Editing a minibinder against a bacterial SH3 domain-containing protein

The target, an SH3 domain-containing protein from Streptosporangiales: MRLALNVRRFAVAAAAVTATAGLLPITATAAQAAPAGPVPASAHAAQRLDFRAPGIIIWSEPRKGSVRRGLGYPGQGFESDKVEKHAYYMCDNGLDTEWWYHGRNVGTGVTGWVPACNLTY

The starting design, a 64-residue minibinder: QKFSDEFSDYLDFLRILQNSKDEEEFLKKFKEKFPKSSENNSDAFYAYYKRQAKKYFERKAAAQ

Backbone model:
């Protein structure tokens, strides 16, 4: 089986050290005004993601049927602070996953859970 | 950690998938990233991700 699966390439290369200062987000390269404020890079959540399609639901718990806290749209950005394996979810693009990101829609401030198949990388 | 590795591979899969225009391009890129698993069509890892990609492109074609 596939053992050498590892190496979290989302080790956010340079991003892990993105100081919170500056205009920009946590990804270490060109500062952007997207994320929030001057918070130091969150644990492993230095990844800056985005919504793959209009109207992606941000859930209150990592499962379908929990409260819909809000929506995400491409371009708004999703800043994740953790990823966990939880309930099975089928995205409408044909993929399914048990991997969920918790984070914040950067454009709206809404926080919650989004299945990994609903984000872009 | 096992979960870290498993998730890392899922992310690699997603990145390849989202940057491929069709299943043929996906398979080419996937084999470049996971050459050992791709050597054997019966490999469970390879089979699983090929099935995921097939569904993705079928759904994408239906939505266009």
């Amino acid at each position: 089986m596939r053992l050498a699966l590892n190496v979290r390439r989302f080790a956010v290369a340079a991003a892990a050290v993105t100081a919170t200062a500056g205009l920009l987000p946590i990804t270490a390269t060109a500062a952007q005004a997207a994320p929030a404020g001057p918070v130091p890079a969150s644990a492993h959540a230095a990844q800056r993601l985005d919504f793959r399609a209009p109207g992606i639901i941000i859930w209150s718990e990592p499962r379908k049927g929990s409260v819909r806290r809000g929506l995400g749209y491409p371009g708004q950005g999703f800043e994740s602070d953790k990823v966990e394996k939880h309930a099975y979810y089928m995205c409408d693009n044909g993929l399914d996953t048990e991997w969920w990101y918790h984070g914040r829609n950067v454009g709206t401030g809404v926080t919650g859970w989004v299945p990994a198949c609903n984000l872009t990388y | 950690q096992k979960f870290s590795d498993e998730f890392s591979d899922y992310l690699d899969f997603l990145r390849i998938l989202q940057n491929s225009k069709d299943e043929e391009e996906f398979l080419k890129k996937f084999k470049e990233k996971f050459p050992k698993s791709s050597e054997n069509n019966s490999d469970a890892f390879y089979a699983y991700y090929k099935r995921q990609a097939k569904k993705y492109f079928e759904r994408k074609a239906a939505a266009q």

The site ran from the target's Val83, Trp99, Tyr101 and Tyr121 to the stretch between Asp92 and Asp96. The binder's first helix lay along the aromatic part, its fourth faced that stretch, and both touched target Leu95. Nothing here was measured in a lab: structures and outcomes alike were computed. A script chose the edits, and each variant was built on and compared with the best design so far, the incumbent.

The first variant made two changes to the binder, Phe3Tyr and Phe7Ile, and the predicted outcome for binding was a decline. In helix 1, Tyr3 kept its contact with target Trp99 and added Lys85. Ile7 still met target Val83 and Trp99 but no longer reached Tyr101, as the phenyl ring had. The smaller side chain may have underfilled this hydrophobic patch.

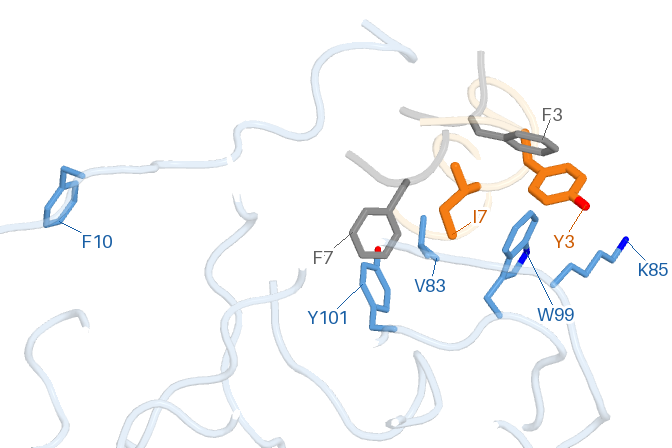
Phe7Ile and Phe3Tyr near target Val83, Lys85, Trp99 and Tyr101, with old side chains gray, new ones orange and target residues blue. Only one of the repeated predictions is pictured each time, with dashes for its possible hydrogen bonds; the discussion ignores those that don't recur across predictions.

Predicted affinity after Leu11Met and Gln18Asp stood above the incumbent's. Further along helix 1, Met11 rested on target Tyr121 just as leucine had. Asp18 traded glutamine's hydrogen bonds to the backbone of target Leu119 and Tyr121 for a salt bridge with target Arg52. That charge pairing was a plausible source of the gain, although the pose also shifted and binder Tyr10 found the backbone of target Asp96. Both edits were carried forward.

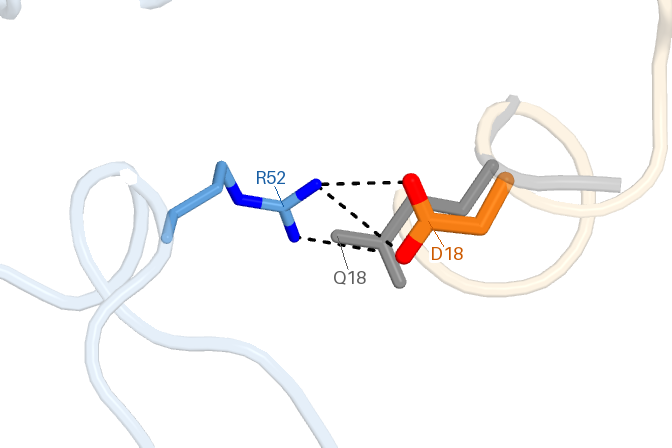
Gln18Asp beside target Arg52, with the old binder overlaid on the new pose.

For the Lys2Ser and Ser42Gly variant, computed affinity held about steady. Neither position, one at the start of helix 1 and the other in a loop, had a lasting contact with the target before or after. The incumbent stayed.

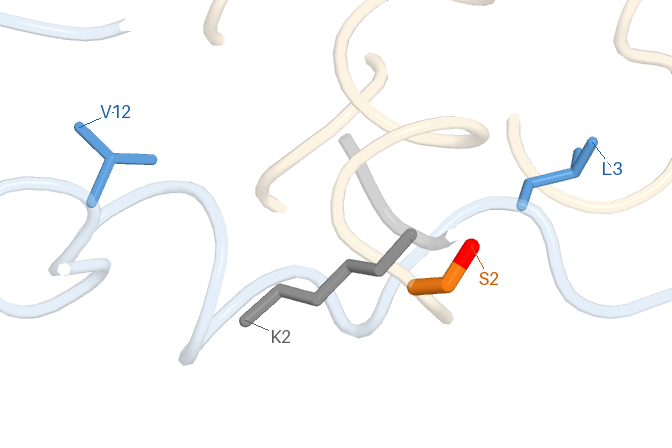
Lys2Ser, shown with target Leu3 and Val12.

Ala44Ser with Arg59Glu was predicted to reduce affinity sharply. Both sat in helix 4, where position 44 made no stable contact either way. Arg59 had hydrogen bonded to the backbone of target Asp92 and leaned on Asn93 and Gly94, whereas Glu59 kept only Asn93. Glutamate cannot donate that bond, and its negative charge was probably unwelcome near Asp92.

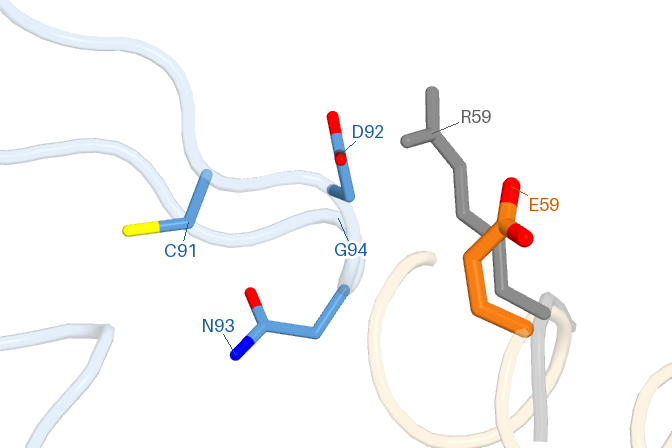
Arg59Glu beside target Asp92, Asn93 and Gly94.

Met11Val with Arg59Glu came out as probably looser than the incumbent in the model. Val11 still touched target Tyr121, while Glu59 again gave up Asp92 and Gly94. A second decline with a different partner edit strengthened the case against glutamate here, without clearing valine.

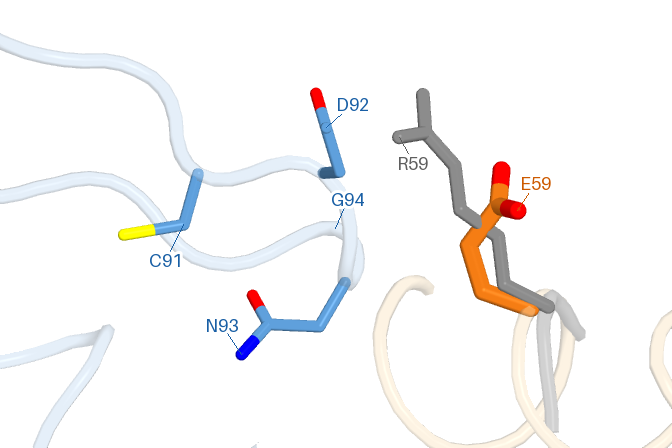
Arg59Glu with target Cys91 through Gly94.

The model suggested that Lys2Ile and Glu6Leu left affinity lower than before. Position 2 remained out of steady contact. In helix 1, Glu6 had formed a salt bridge with target Lys85 and lain against Trp99, though it also sat near the like-charged Glu98. Leu6 lost the bridge and only grazed Trp99, which may have outweighed any relief from repulsion.

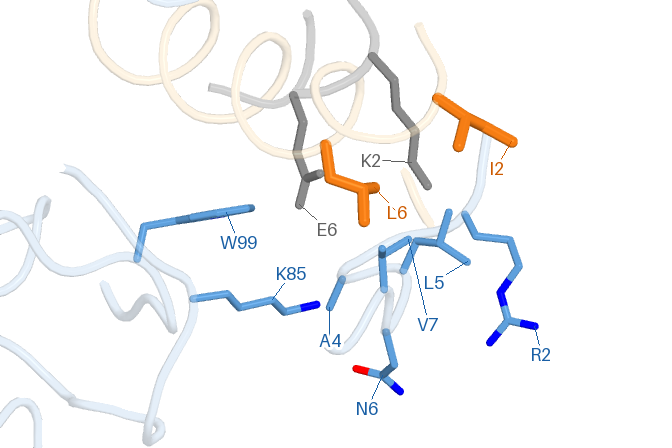
Glu6Leu and Lys2Ile, with target residues including Arg2, Asn6, Lys85 and Trp99.

The next changes were Ala44Arg and Phe45Leu, and the predicted outcome was a steep decline. These helix 4 neighbors had no consistent target contact in either form, so the contacts did not explain the result. The pose moved, and a disturbance of the binder's own packing was one possibility.

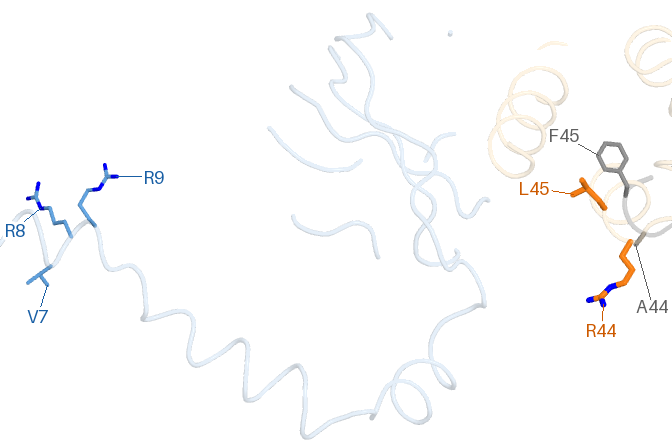
Phe45Leu and Ala44Arg, shown with target Val7, Arg8 and Arg9.

Modelled affinity after Asp9Asn and Arg59Lys stood roughly level with the incumbent's. Position 9, in helix 1, held no steady contact as either residue. Lys59 lost arginine's hydrogen bond to the target Asp92 backbone but kept the positive charge and the contacts with Asn93 and Gly94. That bond thus seemed dispensable, and the incumbent remained.

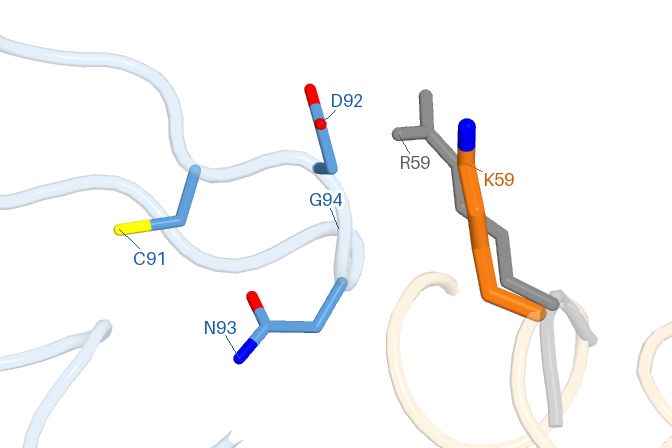
Arg59Lys beside target Asp92, Asn93 and Gly94.

For Asp5Tyr with Lys55Asn, predicted affinity barely moved. Tyr5 brushed target Lys85 and Trp99, where aspartate had made no firm contact. In helix 4, Asn55 still touched target Gly94 but lost lysine's hydrogen bond to its backbone and the salt bridge with Asp96. Binder Glu6 lost its salt bridge too. The contacts did not show why these losses cost so little, and neither edit was kept.

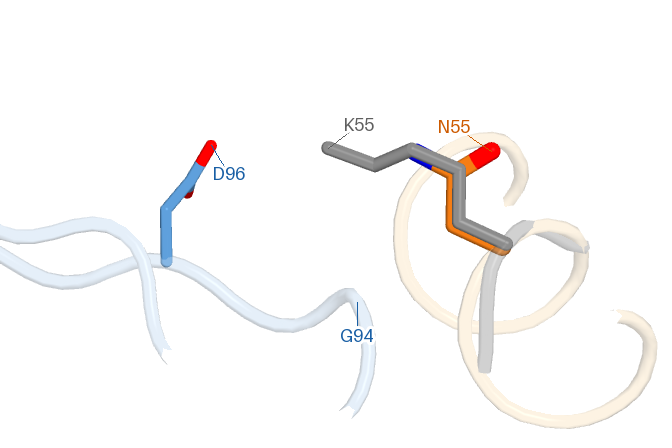
Lys55Asn near target Gly94 and Asp96.

Lys55Arg with Arg59Lys was predicted to enhance affinity. Arg55 preserved the hydrogen bond to target Gly94 and the salt bridge with Asp96, and its longer, flat-ended side chain also reached Met90. Lys59 lay along target Asp92, Asn93 and Gly94 without arginine's hydrogen bond. Since Arg59Lys had appeared in a neutral pair, Arg55 was the likelier contributor, though it was never tried alone. This variant became the incumbent.

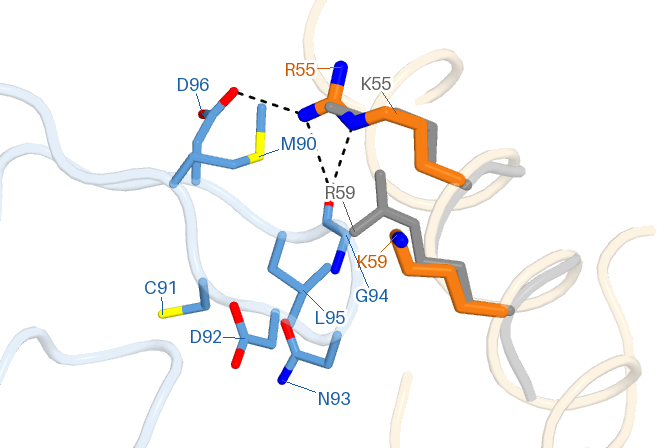
Lys55Arg and Arg59Lys along target Met90 through Asp96.

Glu6Asp with Leu14Met looked likely to bind more loosely than the incumbent, by computation. Asp6 kept the charge but, being shorter, lost the bridge to target Lys85 and scarcely met Trp99. Midway along helix 1, Met14 added target Leu95 to leucine's contact with Tyr121. Elsewhere, binder Tyr10 lost its bond to the target Asp96 backbone and Arg55 left Met90, so the cost may have been spread across the interface.

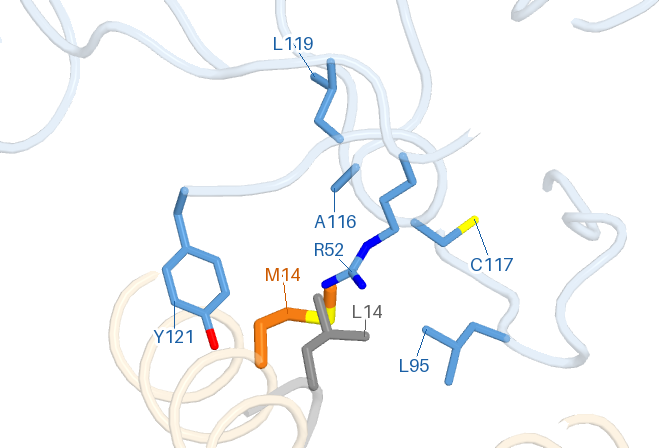
Leu14Met among target residues including Leu95, Ala116 and Tyr121.

The model suggested that Glu6Ile and Phe7Asn left affinity far lower than before. Ile6 sat against target Trp99 but could not pair with Lys85. Asn7 kept Val83 and Trp99 and hydrogen bonded to Tyr101, yet a small polar amide was probably a poor substitute for a ring on this surface. As with Phe7Ile, a predicted decline accompanied the ring's removal.

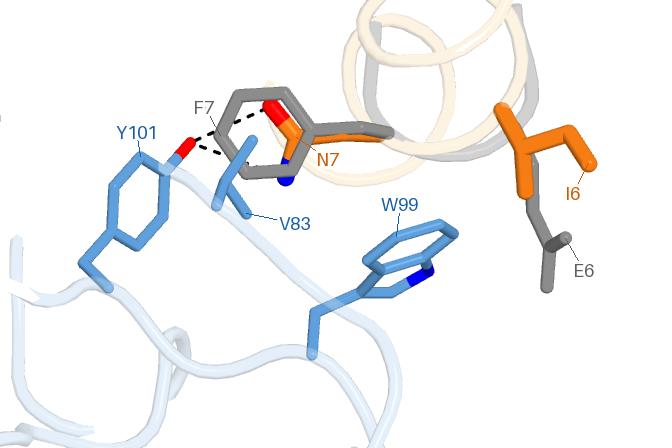
Phe7Asn and Glu6Ile near target Val83, Trp99 and Tyr101, with the old binder overlaid on the new pose.

Phe3Met and Leu17His followed, and the computed outcome for binding was a decline. Met3 left target Lys85 and Trp99 for Ala41. Near the far end of helix 1, His17 still contacted target Leu95, but offered a polar ring where two leucines had met. Either change could have been responsible.

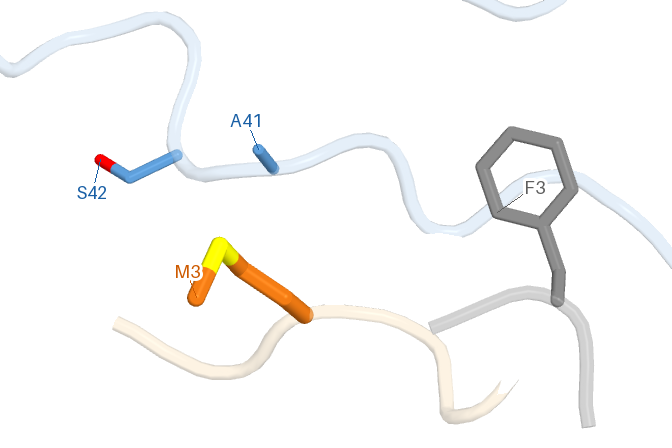
Phe3Met near target Ala41 and Ser42, with the old binder overlaid on the new pose.

Predicted affinity after Glu6Asp and Lys59Leu stood about level with the incumbent's. Asp6 again lost target Lys85, but this time binder Ser4 and Asp5 engaged that lysine, perhaps compensating. Leu59 retained only Asn93 of the target's Asp92, Asn93 and Gly94. Position 59 apparently could do without a positive charge. The incumbent was unchanged.

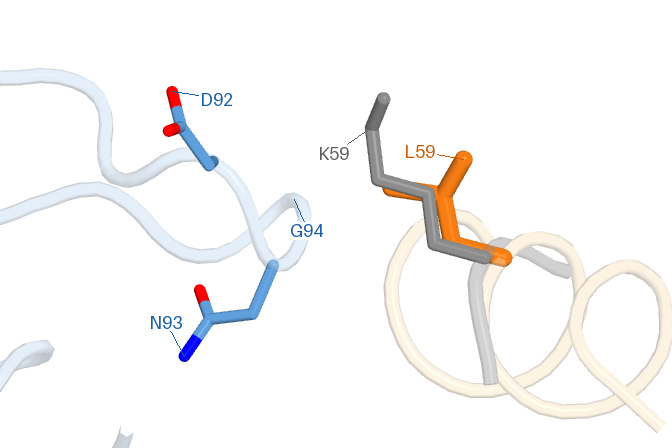
Lys59Leu beside target Asp92, Asn93 and Gly94.

For the Ser38Thr and Gln52Asn variant, predicted affinity improved. Position 38, in helix 3, had no lasting target contact as either residue. In helix 4, Asn52 kept glutamine's contact with target Leu95 and its hydrogen bonds to the backbone and side chain of Asp96, while packing less against Asp96. Binder Tyr48 gained a bond to that backbone, so the shorter amide may have made room for it. Both edits were carried forward.

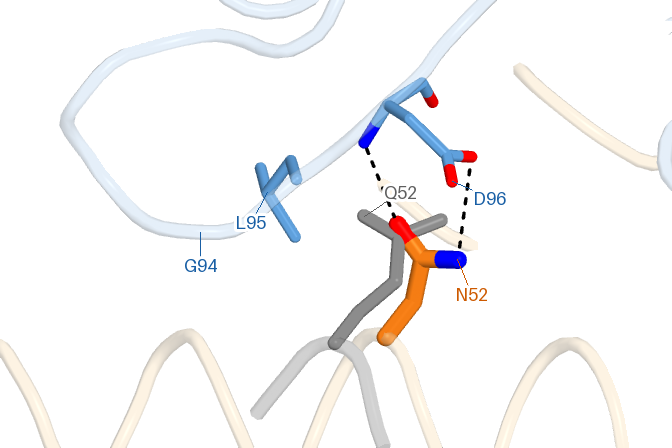
Gln52Asn beside target Gly94, Leu95 and Asp96.

Asn52Tyr with Tyr56His was strongly affinity-reducing in the prediction. Tyr52 still bonded to the side chain of target Asp96 but lost its backbone and Leu95. One helical turn along, His56 swapped tyrosine's packing against target Asn93 and Leu95 for a hydrogen bond to the Asn93 backbone. Binder Tyr48 also came away from Asp96. Uncovering Leu95 and breaking up this polar network probably both hurt.

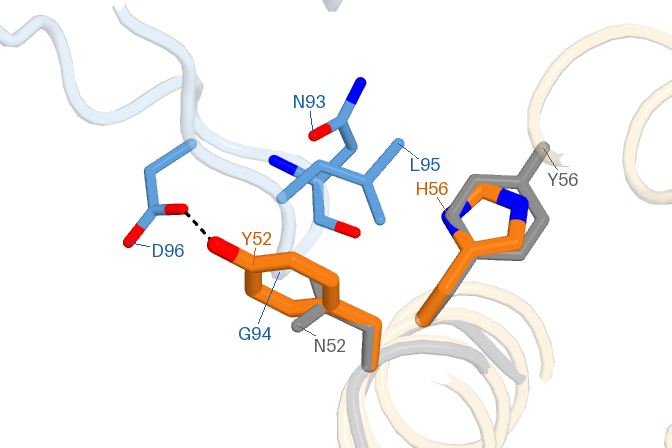
Asn52Tyr and Tyr56His along target Asn93 through Asp96, with the old binder overlaid on the new pose.

Phe3Leu with Asp5Gln was computed to be probably indistinguishable from the incumbent. Phe3 had rested on target Pro40 and Trp99, while Leu3 only skimmed Lys85 and Trp99. Position 5 made no stable contact either way. The ring at position 3 therefore seemed optional, but the incumbent stayed.

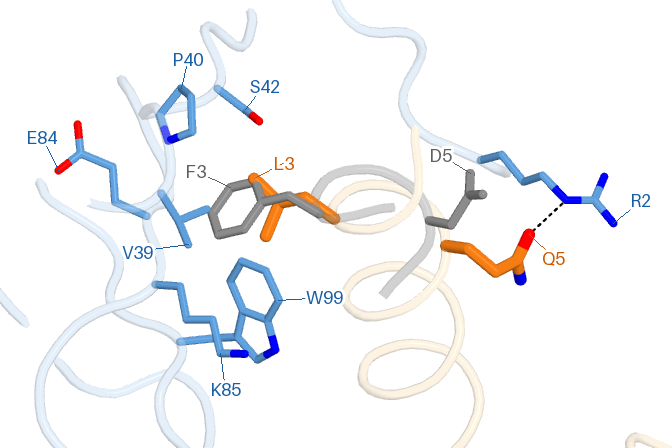
Phe3Leu and Asp5Gln, with target residues including Pro40, Lys85 and Trp99.

The model suggested that Met11Ile and Phe13Trp left affinity much lower than before. Ile11 added target Tyr101 to methionine's contact with Tyr121, and Trp13, also in helix 1, met target Leu95 as phenylalanine had. The pose shifted and most contact changes were gains, which left the drop unexplained. A bulky indole or a beta-branched residue may have fitted this helix poorly.

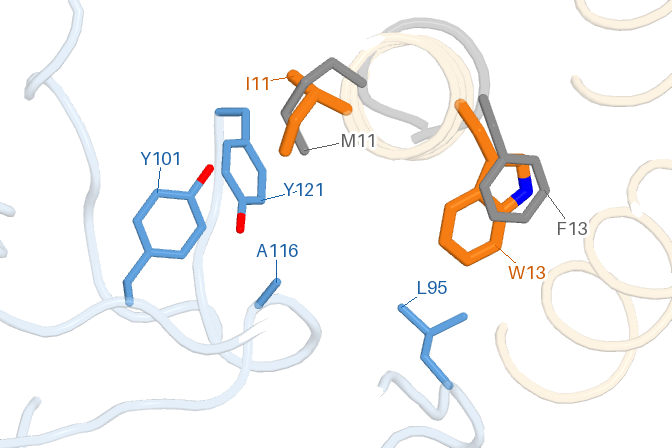
Met11Ile and Phe13Trp with target Leu95, Tyr101, Ala116 and Tyr121.

The overall best design carried Leu11Met, Gln18Asp, Ser38Thr, Gln52Asn, Lys55Arg and Arg59Lys. It was predicted to bind far better than the start, with a confidently modelled interface.

Its sequence: QKFSDEFSDYMDFLRILDNSKDEEEFLKKFKEKFPKSTENNSDAFYAYYKRNAKRYFEKKAAAQ

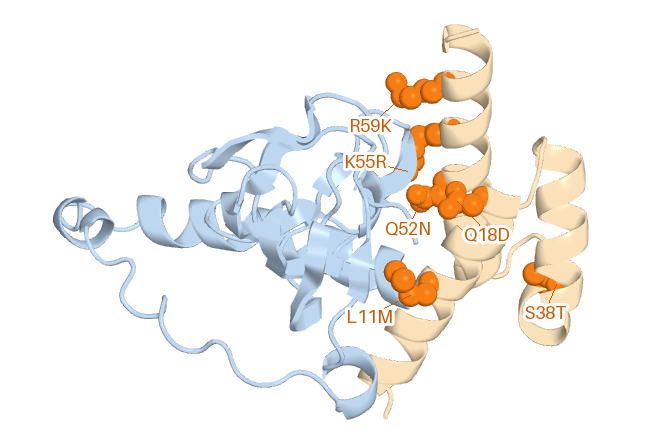
The final complex, with the target pale blue, the binder pale orange and side chains that differ from the start as orange spheres.

Because edits came in pairs, preferences at single positions remained inferences. On helix 1, the predictions favored Phe7 over target Val83, Trp99 and Tyr101, with Tyr10, which was never varied, against Trp99 and Ala116. They favored methionine at 11 on target Tyr121, and the hydrophobic Phe13 and Leu17 on target Leu95. Acidic side chains suited the flanks, with Glu6 reaching target Lys85 and Asp18 reaching target Arg52.

On helix 4, the predictions favored Tyr48 and a short amide at 52 hydrogen bonding to target Asp96, arginine at 55 spanning target Met90, Gly94 and Asp96, and Tyr56 covering target Leu95. Lysine served at 59, where arginine and leucine also seemed tolerated. They argued against an acid at 59, a small side chain at 7, hydrophobic replacements at 6 and bulk at 13 or 52, and for leaving Ala44 and Phe45 alone even though neither held a steady contact with the target.